Interviewer: The target is the purine-binding chemotaxis protein CheW from Geoalkalibacter, possibly just one domain of it: MGQILIFGLAGELYGLEIRCVQEVVVASRLHPVPRAPAALLGAINFHGSVVPVLDLGAWLGFPGSARDPRVIVLADAQARLALAVDHIRRIVSPAADEIFSCADAEAAEYCIQAVFHWDGAVVNLLDVARLTASLESLAVG

The starting design is a 63-residue minibinder: QNNAKPLKLMARIVLPGDIEDPEAYFELFEDFLEELFGDDTEEADEIIEEYKEFFYEVLEELQ

Folding the sequences together gives this model.
């Protein structure tokens, strides 16, 4: 479980394992994808690759909020995808015994695999595999 | 450069919507690729052909 990048979604704190992050980049220009739903904000040219940018808060059903000008580009092993979030905070290193796994249906609905406390608040650790699987099953919808 | 995953994802997101005229839609997608890649027309041309293949593959899956 190593380092965690903390970010905000609609007043909640989320975390993403740094091993799942390729790069955090300023995305001053998002190129709209034709006919895509609102949760897909657009795409960027990331080092010659097409990388779609997902409004993570909208995808998870949160109401609209502020948007960080940066996006979190996921590691290629996870997906060719970037996440737009409300605000990017910092990297922290919680101890393994401070992280508590979540397996209930509500946690799964919000793509939460575990939680830990940081600075007096709960951080929801993102389940990247579940998130990417939910995107690949859109046609079921 | 491997664009297969994001292109297939984009087709999966779009196709539940009603695309009555695929040729007109591909012109919009080509314009999007040209804006994304700027003057690199060779790469954009390759990507649009890949996208058309994934588009019809996904469309067939939804039948």
């Amino acid at each position: 479980m190593g380092q965690i990048l903390i970010f905000g979604l609609a007043g909640e704190l989320y975390g993403l394992e740094i091993r799942c992050v390729q790069e955090v980049v300023v995305a001053s220009r998002l190129h709209p994808v034709p006919r895509a739903p609102a949760a897909l904000l657009g795409a960027i040219n990331f080092h010659g690759s097409v990388v779609p940018v997902l409004d993570l808060g909208a995808w998870l059903g949160f109401p609209g909020s502020a948007r960080d000008p940066r996006v979190i580009v996921l590691a290629d092993a996870q997906a060719r995808l970037a996440l737009a979030v409300d605000h990017i905070r910092r990297i922290v290193s919680p101890a393994a015994d401070e992280i508590f796994s979540c397996a209930d249906a509500e946690a799964a609905e919000y793509c939460i695999q575990a939680v830990f406390h940081w600075d007096g608040a709960v951080v929801n650790l993102l389940d990247v595999a579940r998130l990417t699987a939910s995107l690949e099953s859109l046609a079921v919808g | 450069q491997n664009n297969a995953k994001p292109l297939k994802l984009m087709a999966r997101i779009v196709l539940p919507g009603d695309i009555e005229d695929p040729e007109a839609y591909f012109e919009l997608f080509e314009d999007f690729l040209e804006e994304l890649f700027g003057d690199d027309t060779e790469e954009a041309d390759e990507i649009i052909e890949e996208y058309k293949e994934f588009f019809y593959e996904v469309l067939e899956e939804l039948q």

Where do they meet?

Designer: Every structure and binding verdict here is computed, not measured. The binder's first two helices cover a largely nonpolar patch. On helix 1, Leu9, Met10 and Ile13 reach the target's Leu135, Val33, Val50, Pro37 and Leu40. On helix 2, Tyr25, Leu28, Phe29 and Phe32 gather around the target's Pro34, while Leu36 and Phe37 lie near its Asn45 and Val50. The target's Arg29 and Arg35 offer polar contacts.

Interviewer: Each round is compared with the incumbent, the best design so far. What does F32L/L33V do in helix 2?

Designer: The modelled interface deteriorates sharply. The binder's Phe32 lies across the target's loop from His31 to Pro34 and reaches Ala43, while Leu33 only grazes Val50. The binder now sits differently, and neither smaller replacement keeps a stable contact.

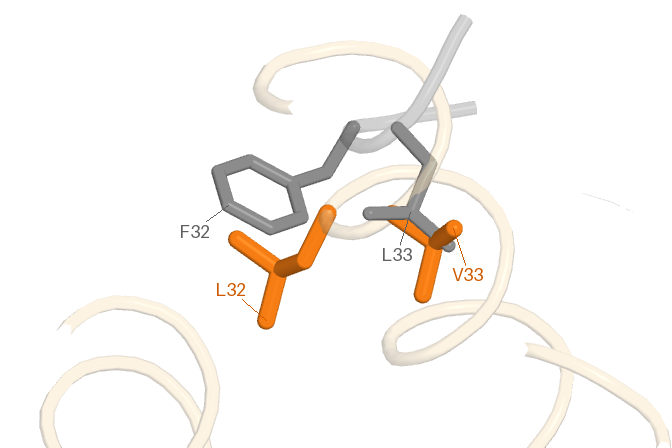
F32L/L33V, with the old binder laid onto the new pose and no target residue near enough to draw; close-ups show old side chains gray, new ones orange and target residues blue. Here and below, any dashes link polar atoms that lie close in one sampled model; the text counts only contacts that most of the models share.

Interviewer: And P6H/L36N, one mutation in each of those helices?

Designer: It comes out behind in the prediction. The binder changes pose, and position 6 trades the target's Pro52 and Arg80 for a hydrogen bond to Arg35. Leu36's contacts with the target's His31, Ile44, Asn45 and Val50 vanish. Polar asparagine probably suits that greasy spot poorly.

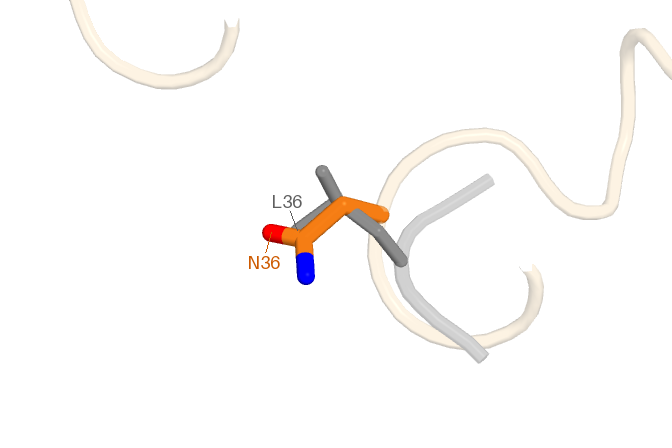
L36N, with the old binder on the new pose and no target residue within drawing range.

Interviewer: What about V14A/D18V/L36K?

Designer: That is far less likely to bind, by the model, which finds no reliable placement. In the incumbent, Val14 rests on the target's Arg35 and Ala36, and the backbone of loop residue Asp18 bonds to Arg35. Burying lysine's charge at 36 could be costly, though the mutations cannot be judged separately.

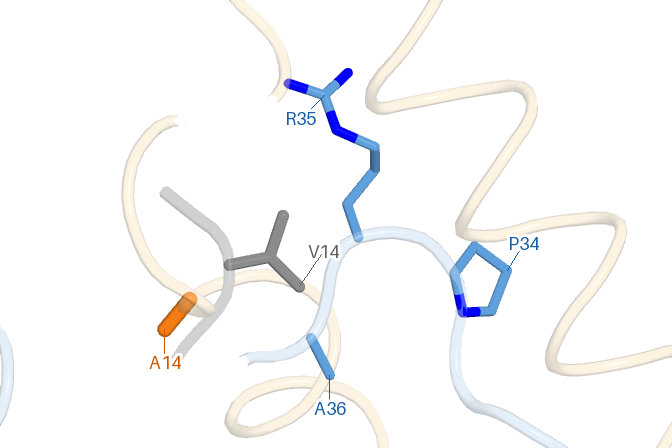
V14A on the earlier pose, beside the target's Pro34, Arg35 and Ala36.

Interviewer: How does Q1N/P6Q/Y25V fare?

Designer: It is expected to hurt badly. Gln6 hydrogen-bonds to the backbone of the target's Arg80, but Val25 loses the tyrosine's contact with Pro34, and position 1 loses its faint touch. The binder's Leu9 and Ile13 also leave the target's Leu135 and Leu40. New hydrogen bonds, including ones from Asn3 and Val14, apparently cannot repay that lost packing.

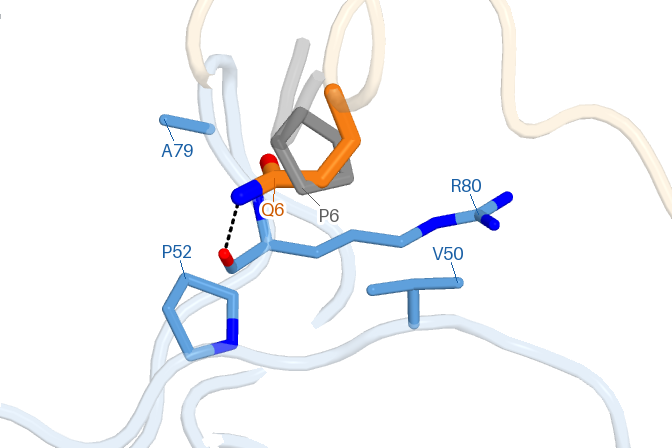
P6Q near the target's Val50, Pro52, Ala79 and Arg80.

Interviewer: What happens with M10L/L36Y?

Designer: It falls far behind in the prediction. The binder's Met10 normally lies against the target's Val33 and Val50, the latter shared with Leu36. In the variant's different pose, neither position holds a contact. A branched leucine or a bulky tyrosine may fit this shared surface badly.

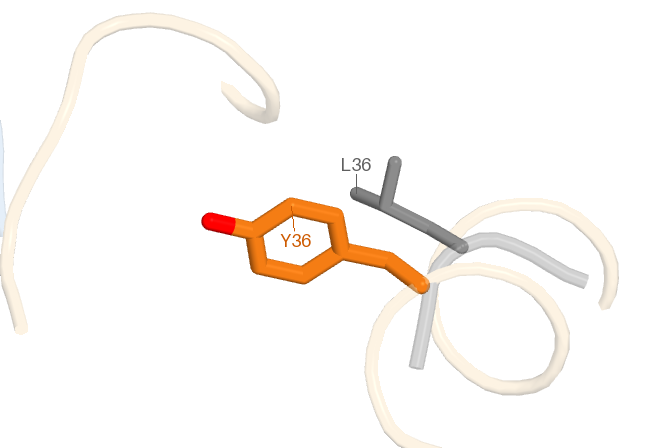
L36Y, with the old binder on the new pose and no target residue close enough to show.

Interviewer: And N3I/D18E?

Designer: The modelled interface deteriorates. The binder's Asn3 hydrogen-bonds to the backbone of the target's Val50, which an isoleucine side chain cannot do. Glu18 only brushes the target's Arg35, losing the backbone bond. The binder's Met10 and Arg12 gain contacts with Pro52 and Glu136, seemingly too little to compensate.

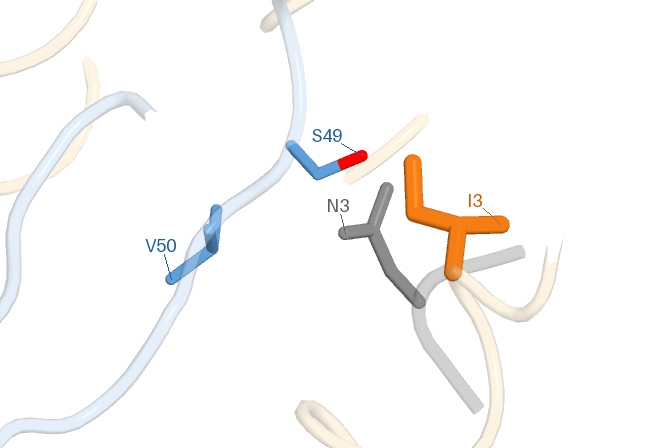
N3I beside the target's Ser49 and Val50.

Interviewer: What about L9I/F29M?

Designer: By the model, it is much less likely to bind. The pose changes, position 9 loses the target's Leu135, and position 29 loses Pro34. Both replacements are hydrophobic, so shape probably matters as well as greasiness.

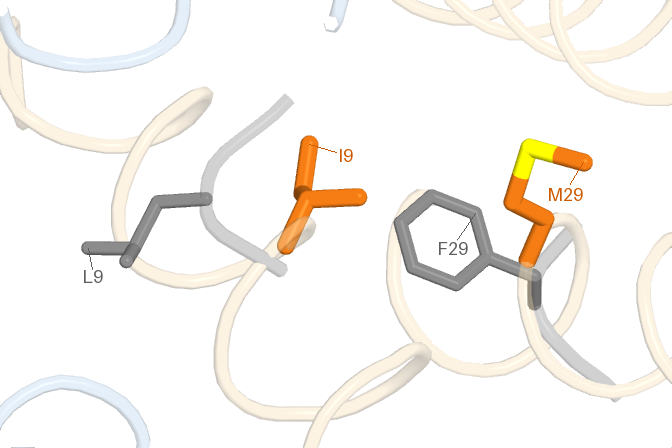
L9I/F29M, with the old binder on the new pose and no target residue in range.

Interviewer: How about N3L/P16A/F32A?

Designer: Those mutations are expected to hurt a great deal, and no convincing pose emerges. Leucine cannot make Asn3's side-chain hydrogen bond, and alanine is too short to span the target's His31 loop as Phe32 does. The binder's Pro16 only skims the target's Ala139, though proline may also shape its own loop.

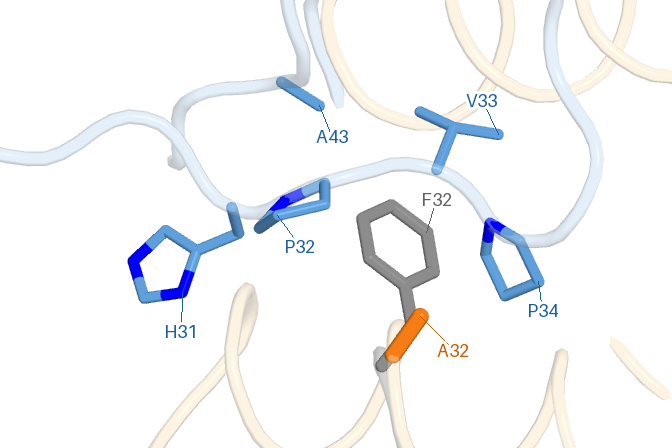
F32A on the earlier pose, with the target's His31 to Pro34 and Ala43.

Interviewer: And L28N/F29Q/I47H?

Designer: The prediction puts it far behind, with no trustworthy docking. The binder's Leu28 and Phe29 both cover the target's Pro34, whose nonpolar ring offers amides nothing to bond with. Ile47, on helix 3, scarcely reaches the target's Val50, but changing it might disturb the binder's fold.

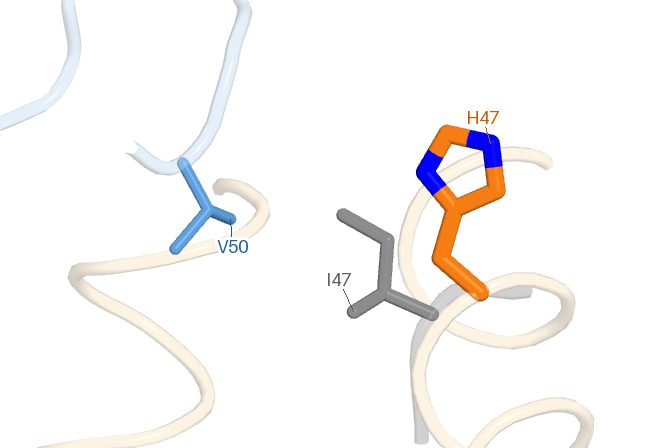
I47H on the earlier pose, next to the target's Val50.

Interviewer: What does Q1Y/I13Q/F32I give?

Designer: A design much less likely to bind, by the model, with no dependable pose. The binder's Gln1 is marginal, but Ile13 sits against the target's Pro37 and Leu40, where a polar glutamine seems out of place. Isoleucine at 32 also exchanges a broad ring for a short, branched chain.

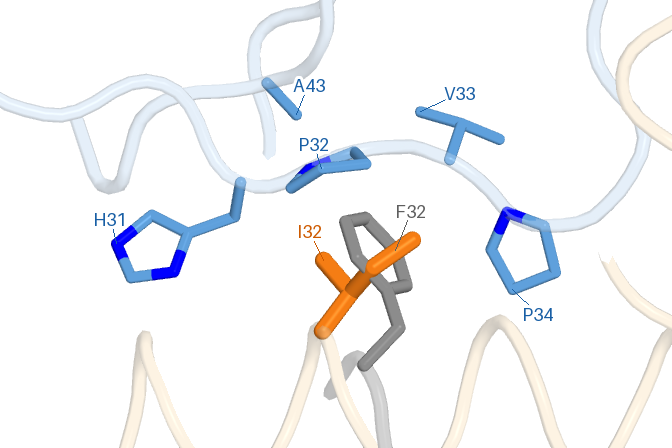
F32I on the earlier pose, facing the target's His31 to Pro34 and Ala43.

Interviewer: And Y25Q/L36Y, both in helix 2?

Designer: The modelled interface deteriorates severely. The binder takes another pose, where Gln25 has left the target's Pro34 and Arg35 and merely brushes Val50 and Arg80. Tyr36 again finds no lasting partner. Its second poor showing suggests a bad fit, though both times it has company.

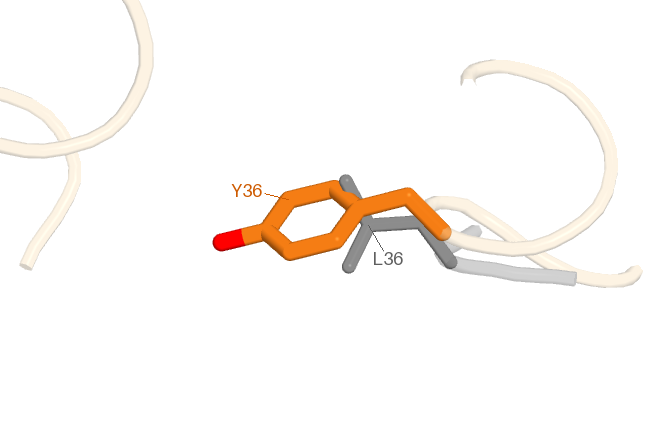
L36Y, with the old binder on the new pose and no target residue near enough to appear.

Interviewer: What about R12L/L62F, in helices 1 and 3?

Designer: It is expected to hurt greatly, and the model cannot place the binder with confidence. In the incumbent, Arg12 just grazes the target's Glu136 and Ala139, and Leu62 leans on Ala139. Such modest contacts don't explain so large a drop.

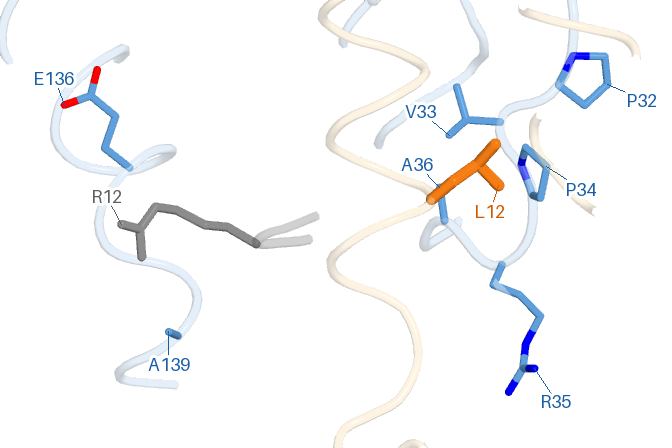
R12L on the earlier pose, with the target's Pro32 to Ala36, Glu136 and Ala139.

Interviewer: How does L9W/F32H/E43N do?

Designer: It comes out far behind in the prediction. The pose changes and none of the new residues keeps a contact. Tryptophan may be too bulky beside the target's Leu135, and histidine too polar to replace Phe32. The binder's Glu43, on helix 3, has only a faint contact with Gly48 to lose.

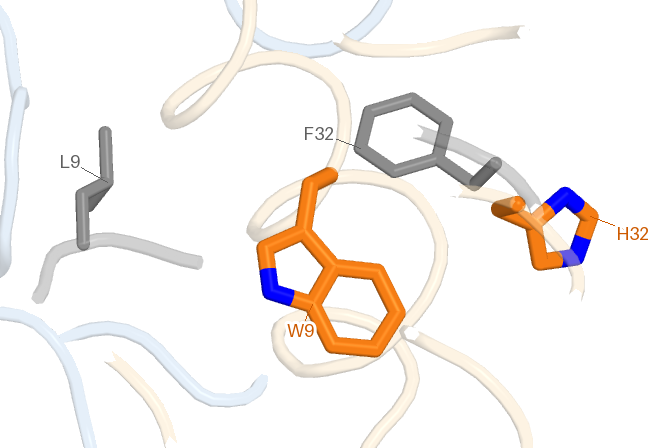
F32H/L9W, with the old binder on the new pose and no target residue close enough to draw.

Interviewer: And I13M/Y25H?

Designer: The modelled interface improves, and this becomes the incumbent. Met13 keeps the target's Pro37 and Leu40 and extends to Trp59 and Leu138. His25 keeps a ring against Pro34 but gives up Arg35. The binder's Arg12 also gains a hydrogen bond to the backbone of the target's Glu136. Methionine's longer, flexible reach is a plausible cause, although neither mutation appears alone.

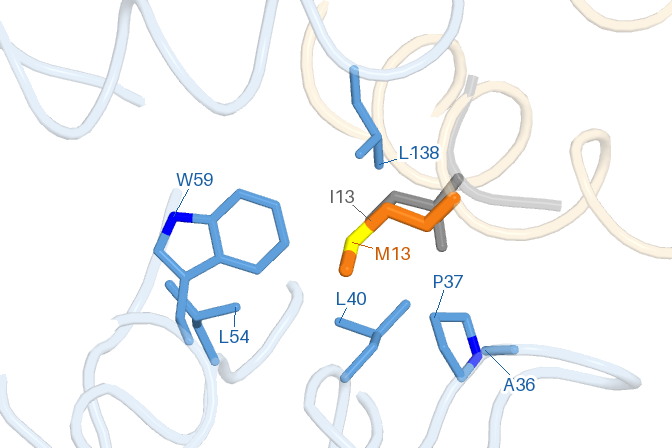
I13M among the target's Ala36, Pro37, Leu40, Leu54, Trp59 and Leu138.

Interviewer: On that design, what does E35D/L36M do?

Designer: It comes out about level in the prediction, so the incumbent stays. Asp35 preserves the salt bridge to the target's Arg29 and adds a hydrogen bond to His31. Met36 keeps leucine's packing partners and adds the target's Ala43, but loses the backbone bond to Asn45. The binder's Met10 picks up Pro52. Gains and losses may simply cancel.

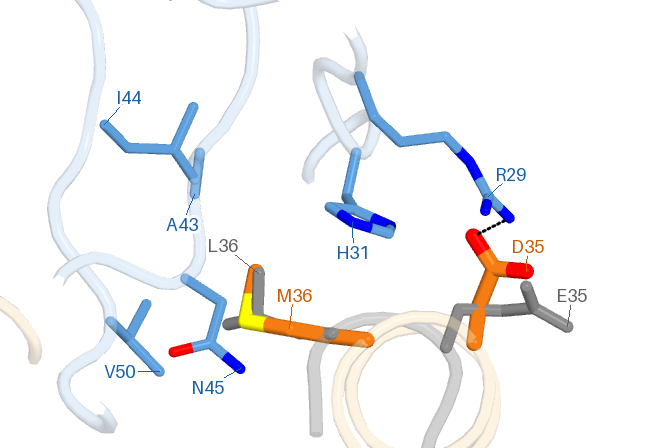
L36M/E35D with the target's Arg29, His31, Ala43, Ile44, Asn45 and Val50.

Interviewer: And F29V/L36M?

Designer: That is far less likely to bind, by the model. Met36 packs as in the previous round and Val29 still touches the target's Pro34, but the binder's Met10 loses Val50. Since Met36 is tolerated alongside Asp35, suspicion falls on valine. Perhaps the larger phenylalanine supports the surrounding packing, as the contacts alone hardly explain the drop.

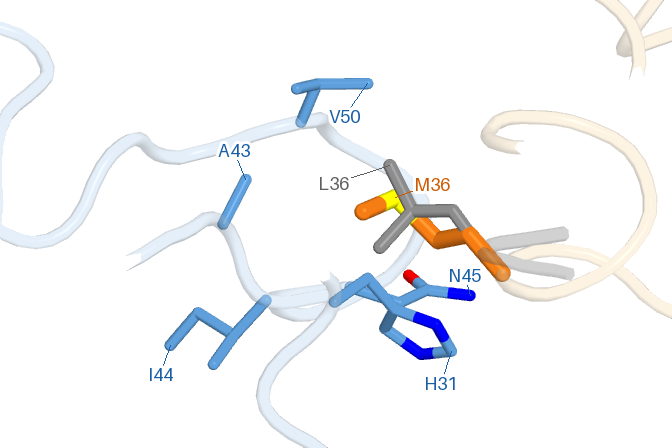
L36M against the target's His31, Ala43, Ile44, Asn45 and Val50.

Interviewer: What about M13H/E35K?

Designer: The pair is expected to hurt severely. The pose shifts, His13 loses methionine's hydrophobic pocket, and the binder's Leu62 leaves the target's Ala139. Lys35 puts a positive charge where glutamate pairs with the target's Arg29, and the salt bridge disappears. Either change could be responsible.

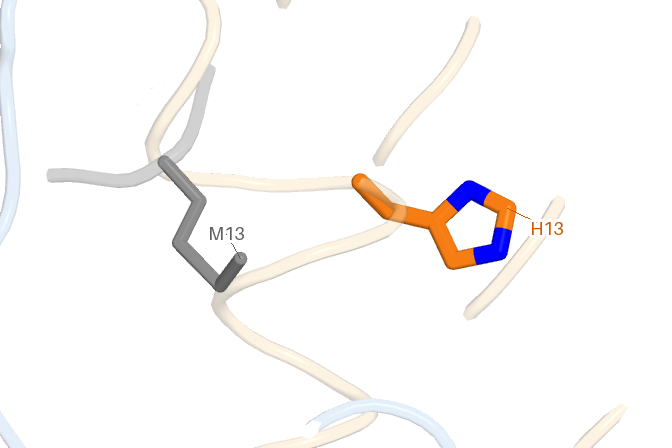
M13H, with the old binder on the new pose and no target residue within range.

Interviewer: And P6G/F32M/L36M?

Designer: It comes out ahead in the prediction and becomes the incumbent. Gly6 only brushes the target's surface, Met32 keeps His31 and Val33 from phenylalanine's wider footprint, and Met36 covers Ala43 along with leucine's partners. The binder's Leu9 and Met10 now reach the target's Pro52, and Lys5 bonds to the backbone of Asp76. Removing proline may let helix 1 settle closer, but no single mutation can take the credit.

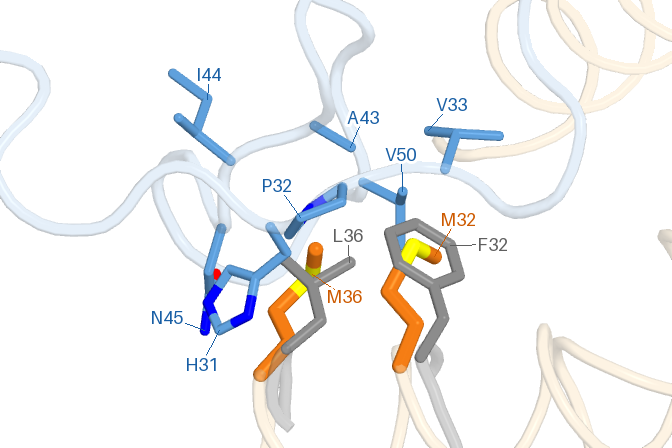
L36M/F32M beside the target's His31, Pro32, Val33, Ala43, Ile44, Asn45 and Val50.

Interviewer: Which design is best overall?

Designer: That one, carrying P6G/I13M/Y25H/F32M/L36M. By the model, it is far more likely to bind than the start, and its predicted interface is confident.

Its sequence is: QNNAKGLKLMARMVLPGDIEDPEAHFELFEDMLEEMFGDDTEEADEIIEEYKEFFYEVLEELQ

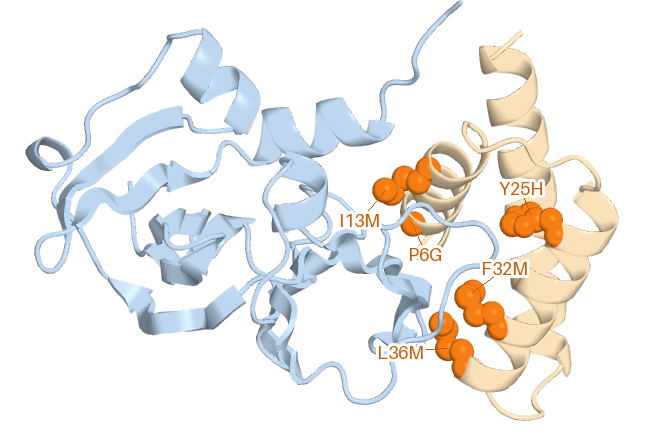
The whole final complex, with the target pale blue, the binder pale orange and side chains that differ from the start as orange spheres.

Interviewer: So what does this target want from a binder?

Designer: The predictions favor well-fitted nonpolar side chains along two helices. On helix 1, that means Leu9 against the target's Pro52, Leu81 and Leu135, Met10 against Val33 and Pro52, and a long, flexible Met13 reaching Pro37, Leu40, Leu54, Trp59 and Leu135. Position 6 can be as small as glycine.

On helix 2, they favor a ring at 25, with Leu28 and Phe29, around the target's Pro34. Methionine or phenylalanine suits position 32 by the target's His31 and Val33. Methionine or leucine suits 36, which lies with Phe37 against the target's Asn45 and Val50.

Around the rim, they favor keeping an acid at 35 for the target's Arg29, Asn3 and Arg12 for the backbone of its Val50 and Glu136, and Asp18's backbone bond to its Arg35.

They disfavor polar residues at 13, 28, 29, 32 and 36, tyrosine at 36, valine at 29 and a positive charge at 35. Even conservative hydrophobic swaps at 9, 10 and 32 appear in designs that lose the pose. Since every round combines mutations, each of these preferences is an inference.